Q: How does an antibody grip a site where greasy side chains lie among exposed backbone, polar loops and scattered charges? That is the problem posed by an ATP-binding protein from Microbacterium, possibly just one domain of it.

The target is: MEIRIGIANTGRELNFETSESAETVRASVAKALDASASHVSFADSKGNSYIVPTASLAYVELGTEEARRIGFVG

The starting antibody Fv is: VH: QVQLVQSGAEVKKPGASVKVSCKASGYTFTRDAINWVRQAPRQGLEWMGMIIPNLDLARYAQKFKDRVTMTRDTSTSTVYMELSSLRSEDTAVYYCARYGRDPGTGKFKAYWGQGTLVTVSS VL: DIVMTQTPLSLSVTPGQPASISCRSSESLLYIDDDYLLYWYLHKPGQPPQLLIYLASDRASGVPDRFSGSGSGTDFTLKISRVEAEDVGVYYCMQNFSSSETFGGGTKVEIK

The predicted pose of the binder on its target:
Amino acid sequence: MEIRIGIANTGRELNFETSESAETVRASVAKALDASASHVSFADSKGNSYIVPTASLAYVELGTEEARRIGFVG
Amino acid sequence: QVQLVQSGAEVKKPGASVKVSCKASGYTFTRDAINWVRQAPRQGLEWMGMIIPNLDLARYAQKFKDRVTMTRDTSTSTVYMELSSLRSEDTAVYYCARYGRDPGTGKFKAYWGQGTLVTVSS
Amino acid sequence: DIVMTQTPLSLSVTPGQPASISCRSSESLLYIDDDYLLYWYLHKPGQPPQLLIYLASDRASGVPDRFSGSGSGTDFTLKISRVEAEDVGVYYCMQNFSSSETFGGGTKVEIK
């Protein structure tokens, strides 16, 4: 499943394949925010990590619907 | 054009709550984080937290964590900041803000609401 | 939280003269691709804050080229090559590298 992560303050978008569900990804972000973590980590299907500052996280889009919205960074 | 329009000024007594709204227009509401920043008289800018409307998740500055709640309504493209247990020190102008690229220039720009004065007095 | 320290606390500048404001962070603000998550704002009385510089050195949309930002790591500078009357206000540096945004204490710029 494709994942797109918007980084508001840089205008960047991370784009990679994930094996995780939308609910698992949302829960991971919620856990990081609740723990006051400075960064949130995302993994691709190959196990690579992508680290985003929580203060800069603007959106997380998953699946085919989110794929058609690429380039909408704020 | 991108706009953030906030609710009007409020006068509150200590111990009350205030809920400030911020209505967004001119961009994709779910493609943005909305930050809340305040400035008390003769003080600097102070970040209170942010909400990610796409996920309906918020993160709060440690100072406000027990008293602030940020919510959103996607049907009206509006975010809300509610601050409870108000004290005189909470008298400030409260701003909502977002960042994005200007479609005309492609350069980064910050978009701020007009500010909402909240006065806490007995 | 990352502590942001600005100097000086205030500047009084003759119109047309340059001004320089320093900001130091308690931790490096380097993210990826040499991006420093450091921002400069101008706050004029009665107006919302205005973004001047993003990513340490990039001018925001609509900002005159007399404003420039520089620096790396923990040390950053905002320069105004020729101060004009409209530049009066309080300047803030801000970071969003960590779990929260933090602002410097501000530098008030006035015309002599």
């Amino acid at each position: 499943m494709e994942i797109r992560i918007g980084i508001a303050n840089t205008g960047r978008e991370l784009n990679f394949e994930t094996s995780e569900s939308a609910e698992t990804v949302r829960a991971s972000v919620a856990k990081a925010l609740d723990a006051s973590a400075s960064h949130v980590s995302f993994a691709d299907s190959k196990g690579n990590s992508y680290i985003v500052p929580t203060a800069s996280l603007a959106y997380v889009e998953l699946g085919t619907e989110e794929a058609r919205r690429i380039g909408f960074v704020g | 054009q991108v706009q953030l329009v906030q609710s009007g000024a409020e006068v509150k007594k200590p111990g009350a709550s205030v809920k400030v709204s911020c209505k967004a227009s001119g961009y994709t509401f779910t493609r943005d984080a909305i930050n809340w920043v305040r400035q008390a008289p003769r003080q600097g800018l102070e970040w209170m937290g942010m909400i990610i409307p796409n996920l309906d998740l918020a993160r709060y500055a440690q100072k406000f964590k027990d008293r602030v709640t940020m919510t959103r309504d996607t049907s009206t493209s509006t975010v809300y900041m509610e601050l409870s247990s108000l004290r005189s020190e909470d008298t400030a102008v409260y701003y909502c803000a977002r960042y994005g690229r200007d479609p005309g220039t492609g350069k980064f720009k910050a978009y701020w609401g007009q500010g909402t004065l909240v006065t806490v007095s007995s | 939280d990352i502590v942001m320290t600005q100097t000086p606390l205030s500047l009084s500048v003759t119109p047309g003269q340059p001004a320089s404001i320093s900001c130091r962070s308690s931790e490096s603000l380097l993210y990826i691709d040499d991006d420093y998550l450091l921002y400069w704002y101008l706050h004029k009385p009665g107006q919302p804050p205005q973004l001047l510089i993003y990513l340490a050195s990039d001018r925001a949309s609509g900002v005159p080229d007399r404003f420039s930002g520089s620096g790396s790591g923990t040390d950053f500078t905002l320069k105004i090559s020729r101060v004009e009357a409209e530049d009066v206000g309080v300047y803030y540096c801000m970071q969003n590298f960590s779990s929260s945004e933090t602002f410097g204490g501000g530098t008030k710029v006035e015309i002599k």

A: It has to cover nonpolar surface while giving polar groups partners to replace water. All structures and binding outcomes here are computational estimates, and none is measured. Binder residues are labelled heavy or light and numbered sequentially along each chain, not by an antibody scheme.

Q: The first trial changes light Y to F at position 31 and light D to L at position 33. Does the binder bind more or less avidly?

A: Far less avidly, the prediction suggests. Light Y31 lies against target I7 and P53 and hydrogen-bonds to the I51 backbone, while light D33 forms a salt bridge with target R12. The changes remove hydroxyl and charge together, and no reliable complex emerges. The start remains the reference, the best design so far.

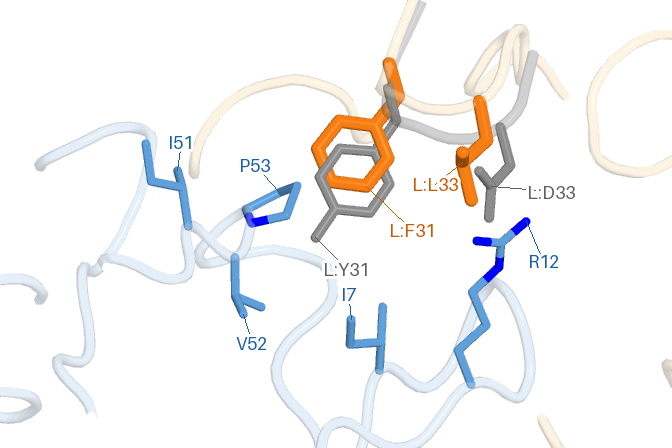
Light Y to F at position 31 and D to L at position 33 are overlaid on the earlier pose, with old side chains gray, new ones orange, and target I7, R12, I51 and P53 blue. These views use one predicted model apiece and draw its polar contacts as dashes; the text follows the consensus of the predictions, so the two can differ.

Q: True or false: heavy R to G at position 98 with light Y to V at position 31 would boost affinity.

A: False; predicted affinity falls steeply, leaving the placement uncertain. Valine cannot match the reach of light Y31. Heavy R98 has no stable target contact but may support its loop, so either change could be responsible.

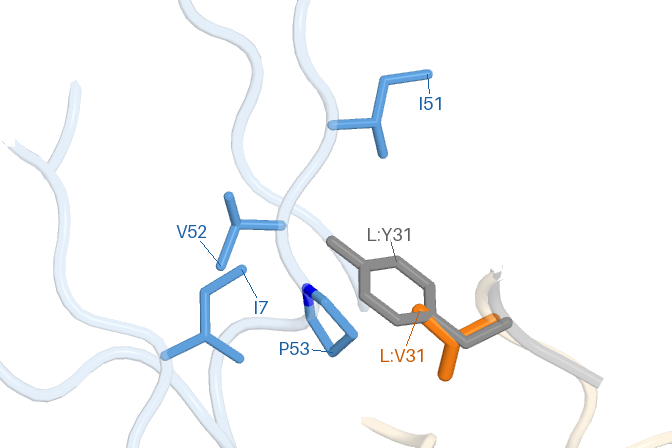
Light Y to V at position 31 is overlaid on the earlier pose beside target I7, I51, V52 and P53.

Q: Evaluate heavy R to S at position 101 with light S to L at positions 99 and 100: better, worse or equivalent?

A: A far worse binder in the model, with no dependable docking. Heavy R101 grazes target T10 and G11, and both light serines skim target A55. Leucines may crowd that edge, though no change is isolated.

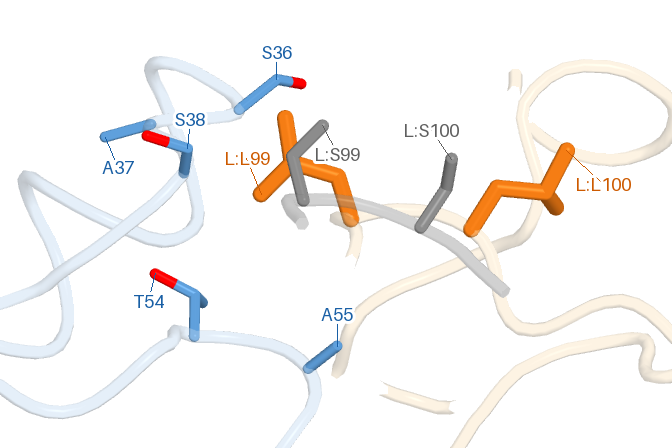
Light S to L at positions 99 and 100 appears with target S36, S38, T54 and A55.

Q: Would heavy I to L at position 52 likely compromise the hold?

A: Yes, the predicted hold loosens. In the second heavy binding loop, isoleucine rests on target L57, which leucine only brushes. Heavy R31, M50 and N54 also lose packing on target E61, A55 and Y59, respectively. The two side chains are isomers, so shape probably matters here.

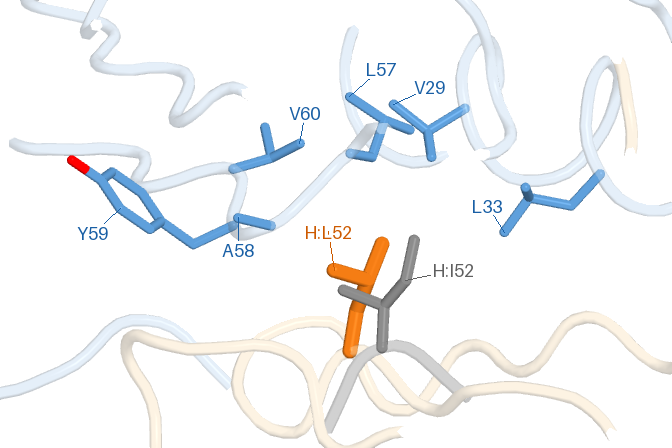
Heavy I to L at position 52 is shown among target V29, L33, L57 and Y59.

Q: Pick the word for binding after heavy R to T at position 59: stronger or weaker?

A: Much weaker, as computed, with no trustworthy complex. Heavy R59 lies along target L33 and S36 and hydrogen-bonds to their backbone. Threonine is probably too short to cover that surface.

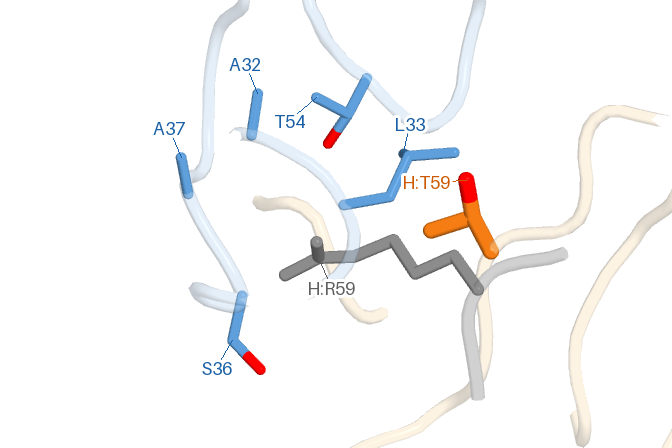
Heavy R to T at position 59 is overlaid on the earlier pose near target L33, S36 and T54.

Q: After heavy L to Q at position 55 and light S to V at position 98, is binding more or less avid?

A: Far less avid in the prediction, which finds no convincing arrangement. Heavy L55 covers target V29 and V60, a greasy patch likely to suit glutamine poorly. But light S98 skims target S38, T54 and A55, where valine might also interfere.

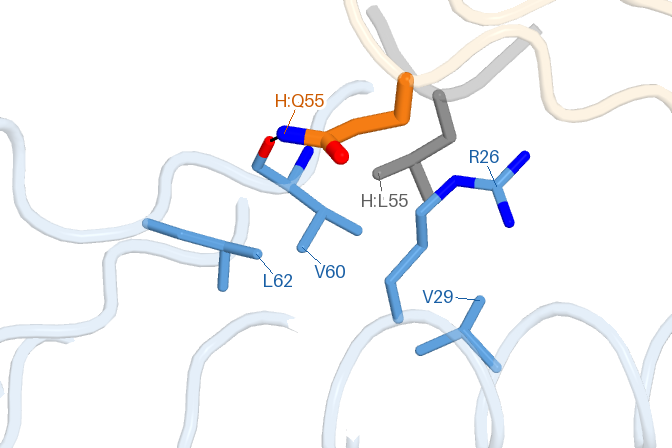
Heavy L to Q at position 55 appears beside target R26, V29 and V60.

Q: True or false: heavy A to S at position 33, heavy F to Q at position 108 and light N to S at position 96 would raise affinity.

A: True, predicted affinity rises, and this becomes the reference. Heavy S33 gains a backbone-to-backbone hydrogen bond with target A58. Heavy Q108 stays against target N9, trading the ring's packing on T10 and G11 for a bond to the G11 backbone. Light S96 gives up packing on target N9 and A55 but adds a hydrogen bond to S56, and light L37 settles on target P53. Better polar pairing may explain the shared gain.

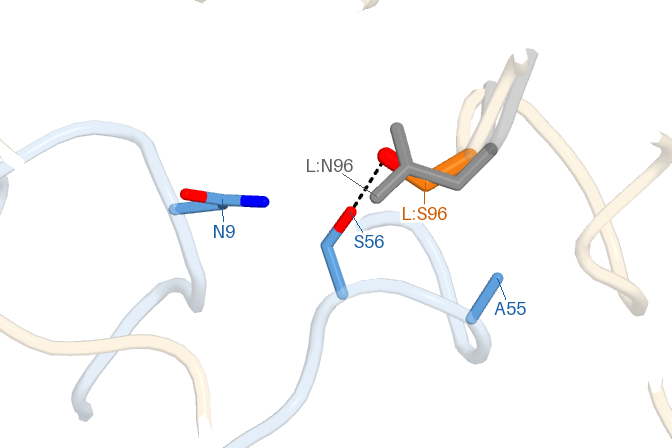
Light N to S at position 96 is shown with target N9, A55 and S56.

Q: Evaluate heavy T to F at position 30, I to W at position 52 and R to Q at position 59.

A: A far worse binder by prediction, with no settled placement. Heavy T30 grazes target Y59 and E61, heavy I52 meets target L57, and heavy R59 meets target L33. Tryptophan may overfill a spot already sensitive to shape, but the other changes could contribute.

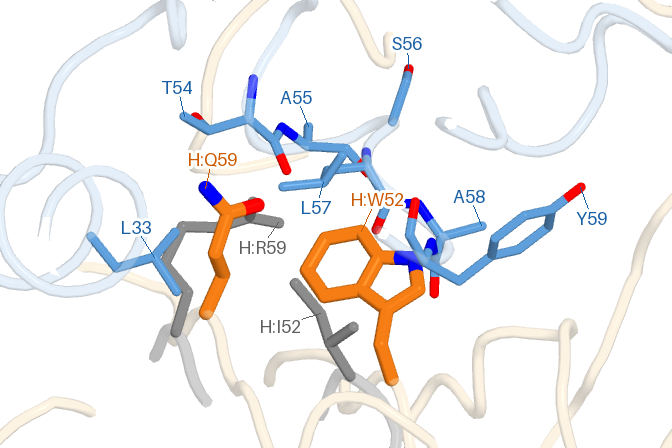
Heavy I to W at position 52 and R to Q at position 59 are overlaid on the earlier pose near target L33, T54 and L57.

Q: Would heavy Y to L at position 99, light D to S at position 33 and light S to N at position 96 compromise the hold?

A: Yes, severely, in the model. Heavy L99 still meets target N9, but light S33 loses the salt bridge to target R12, and light N96 loses the bonds to target S56. Backbone bonds to target A55 and A58 vanish too. These polar losses plausibly add up.

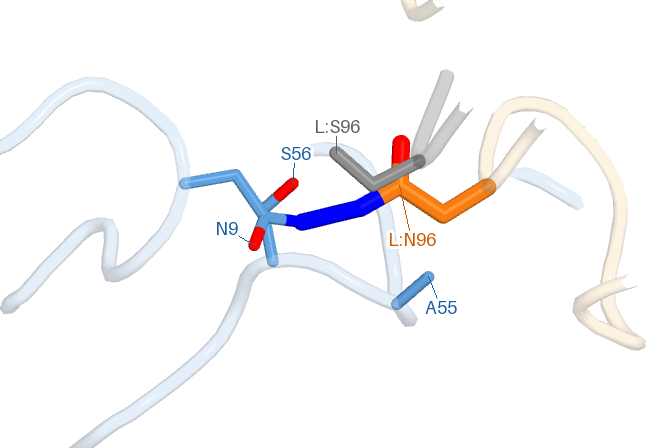
Light S to N at position 96 appears with target N9, A55 and S56.

Q: Stronger or weaker, with heavy D to S at position 32 and N to S at position 54?

A: Weaker, as predicted. Heavy S32 still skims target A58 and Y59, and heavy S54 preserves the contacts with target Y59 and the V60 backbone. Heavy R31 loses a salt bridge to target E13 while heavy S33 gains packing on target A58, so the contacts give no clear explanation.

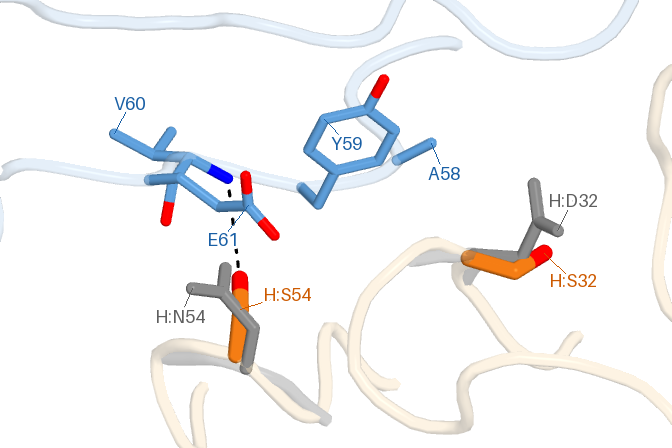
Heavy N to S at position 54 and D to S at position 32 are shown along target A58 through E61.

Q: After heavy D to S at position 32 with light S to G at position 98, is binding more or less avid?

A: More avid, the model suggests, and both changes enter the reference. Heavy S32 remains a glancing contact. Light G98 keeps the backbone bond to target A55 but drops the one to T54, and the links to target E13 and the A58 backbone also go. Glycine may relax the loop; the contacts themselves do not explain the gain.

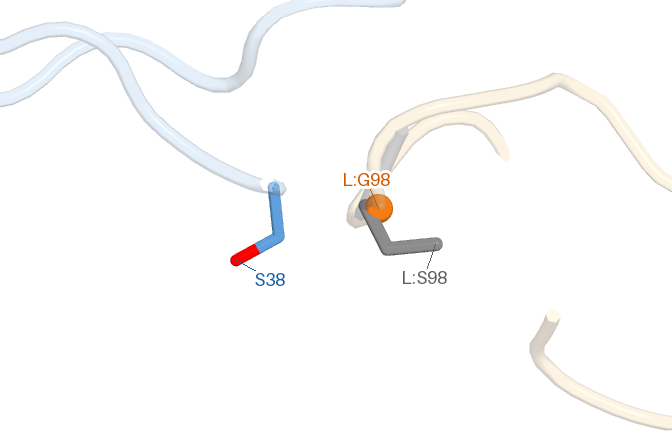
Light S to G at position 98 appears near target S38.

Q: True or false: heavy N to S at position 54, heavy Q to M at position 108 and light E to Q at position 101 would boost affinity.

A: False; computed affinity stays about level, and the reference stands. Heavy S54 keeps asparagine's contacts, heavy M108 adds packing on target G11, light Q101 bonds to the target A55 backbone, and heavy S33 re-engages target A58. Extra contacts need not bring a net benefit.

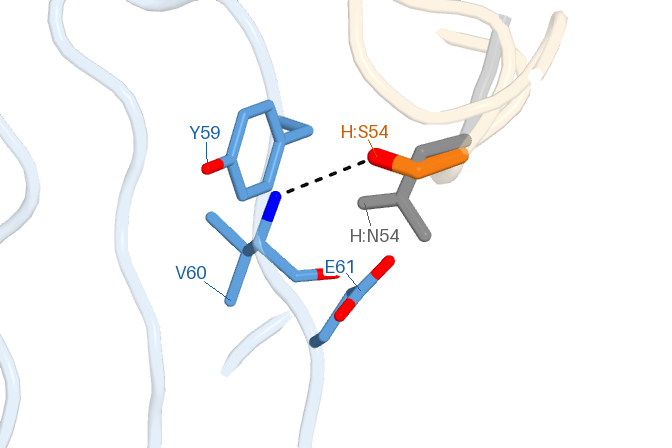
Heavy N to S at position 54 is shown beside target Y59, V60 and E61.

Q: Evaluate light E to V at position 101 alone: better, worse or equivalent?

A: A better binder by prediction, and the new reference. Either side chain, in the third light binding loop, only grazes target A55. Elsewhere, heavy R59 gains hydrogen bonds to target T54 and the A37 backbone, and light Y31 reaches target V52, although light G98 loses its bond to target A55. Removing a charge with no target partner may lower the cost of shedding water.

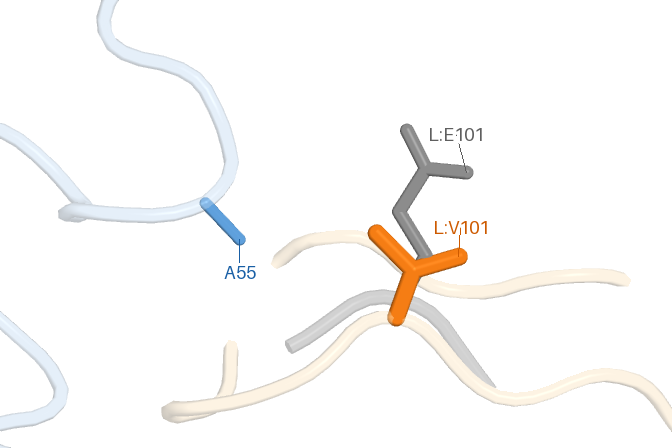
Light E to V at position 101 appears beside target A55.

Q: Would heavy S to V at position 32 with light L to Y at position 37 loosen the hold?

A: Yes, the modelled hold suffers badly. Heavy V32 remains peripheral. Light Y37 spreads beyond target P53 onto I7, T10 and S56, but light Y31 loses target I7 and heavy R59 loses its new hydrogen bonds. The larger ring may displace useful contacts, though valine could share the blame.

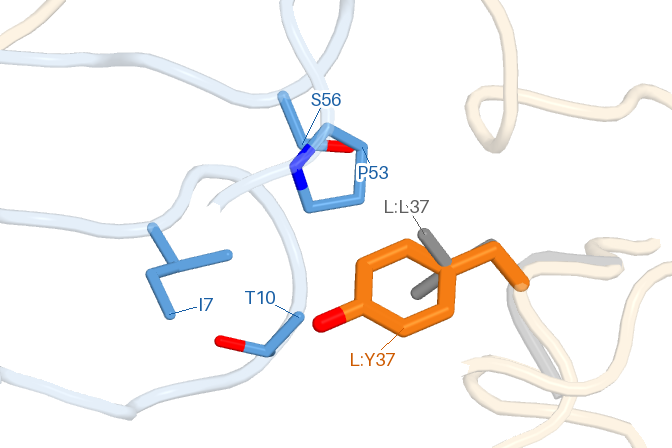
Light L to Y at position 37 is shown among target I7, T10, P53 and S56.

Q: Pick the word for light L to D at position 55: stronger or weaker?

A: Far weaker, as computed. Aspartate still touches target T10, but light I32 slips off target R12 and light Y39 loses its bond to the target N9 backbone. Heavy R59 gains a bond to the target S36 backbone. Partly burying a carboxylate where leucine sits is probably costly.

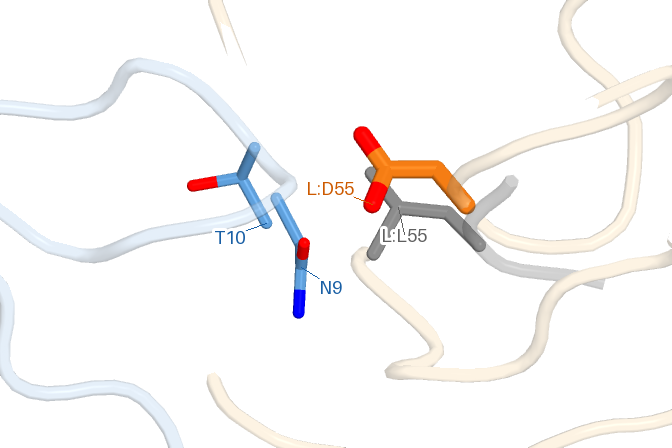
Light L to D at position 55 appears with target N9 and T10.

Q: After heavy R to K at position 101, is binding more or less avid?

A: Apparently neither; predicted binding looks unchanged. Both residues are positive and neither steadily touches the target. The reference keeps arginine.

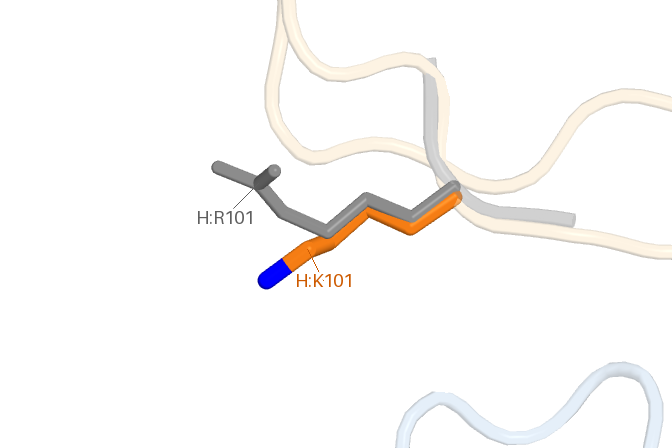
Heavy R to K at position 101 is shown with no target residue close enough to draw.

Q: True or false: heavy R to L at position 59 with Y to H at position 99 would raise affinity.

A: False; expected affinity is about level, so neither is kept. Heavy L59 gives up arginine's hydrogen bonds but covers target L33, T54 and A55, while heavy H99 adds a hydrogen bond to target N9. Heavy Q62 and K65 gain bonds to target S36 and D34, respectively. Gains and losses may cancel.

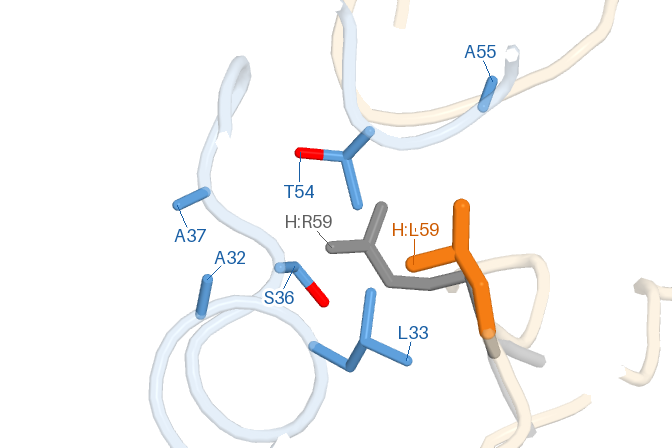
Heavy R to L at position 59 appears among target L33, S36, T54 and A55.

Q: Evaluate heavy S to F at position 32 with A to F at position 58.

A: A far worse binder in the prediction. Despite their bulk, heavy F32 and F58 still only brush target A58 and L33, respectively, and light Y31 loses target V52. The rings may distort their loops, but the contacts hardly account for so large a drop.

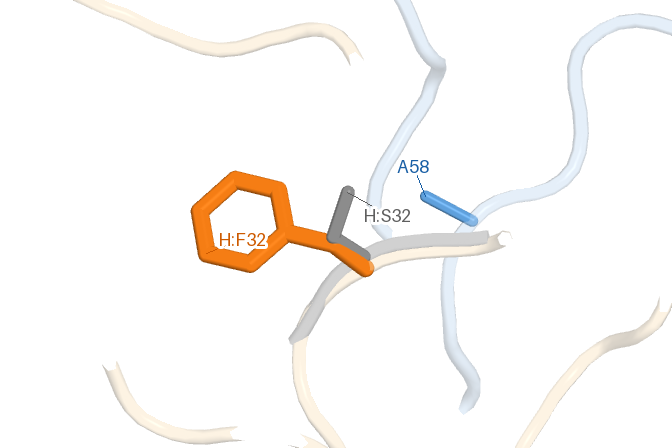
Heavy S to F at position 32 is shown near target A58.

Q: Which design comes out best overall?

A: The reference that gains light E to V at position 101, predicted to bind far better than the start. It also carries heavy D to S at position 32, A to S at position 33 and F to Q at position 108, plus light N to S at position 96 and S to G at position 98.

Its sequence is: VH: QVQLVQSGAEVKKPGASVKVSCKASGYTFTRSSINWVRQAPRQGLEWMGMIIPNLDLARYAQKFKDRVTMTRDTSTSTVYMELSSLRSEDTAVYYCARYGRDPGTGKQKAYWGQGTLVTVSS VL: DIVMTQTPLSLSVTPGQPASISCRSSESLLYIDDDYLLYWYLHKPGQPPQLLIYLASDRASGVPDRFSGSGSGTDFTLKISRVEAEDVGVYYCMQSFGSSVTFGGGTKVEIK

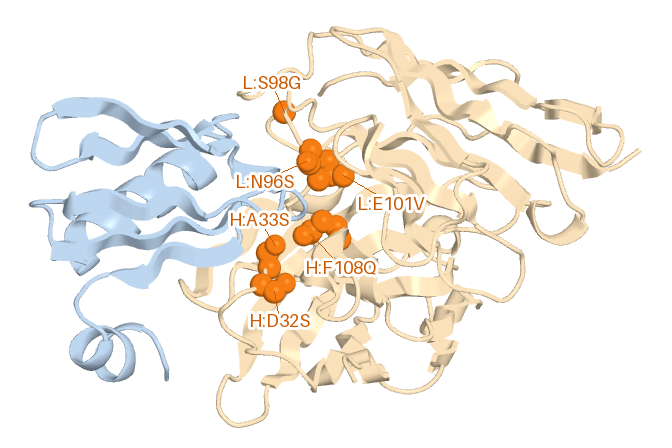
The whole final complex shows the target in pale blue and the binder in pale orange, with side chains that differ from the start as orange spheres.

Q: What does this target want from a binder?

A: The predictions favor closely fitted aliphatic side chains, heavy I52, L55 and L57, over target V29, L33, L57 and V60. Heavy position 59 seems to need enough reach to cover target L33: arginine serves, as does leucine alongside heavy H99. On the light chain, they favor Y31 against target I7 and I51 through P53, and nonpolar light L55 beside target T10.

Around that packing, the favored design pairs light D33 and D35 with target R12, and heavy R31 with target E61. Heavy Y99, heavy Q108 and light Y39 surround target N9, while light S96 hydrogen-bonds to target S56.

The predictions also lean toward small residues at heavy 32 and light 96 and 98, though these change only in combination, and toward valine over glutamate at light 101. They discourage unpaired acids at the interface, reshaping heavy I52 and, more tentatively, adding bulk at the rim.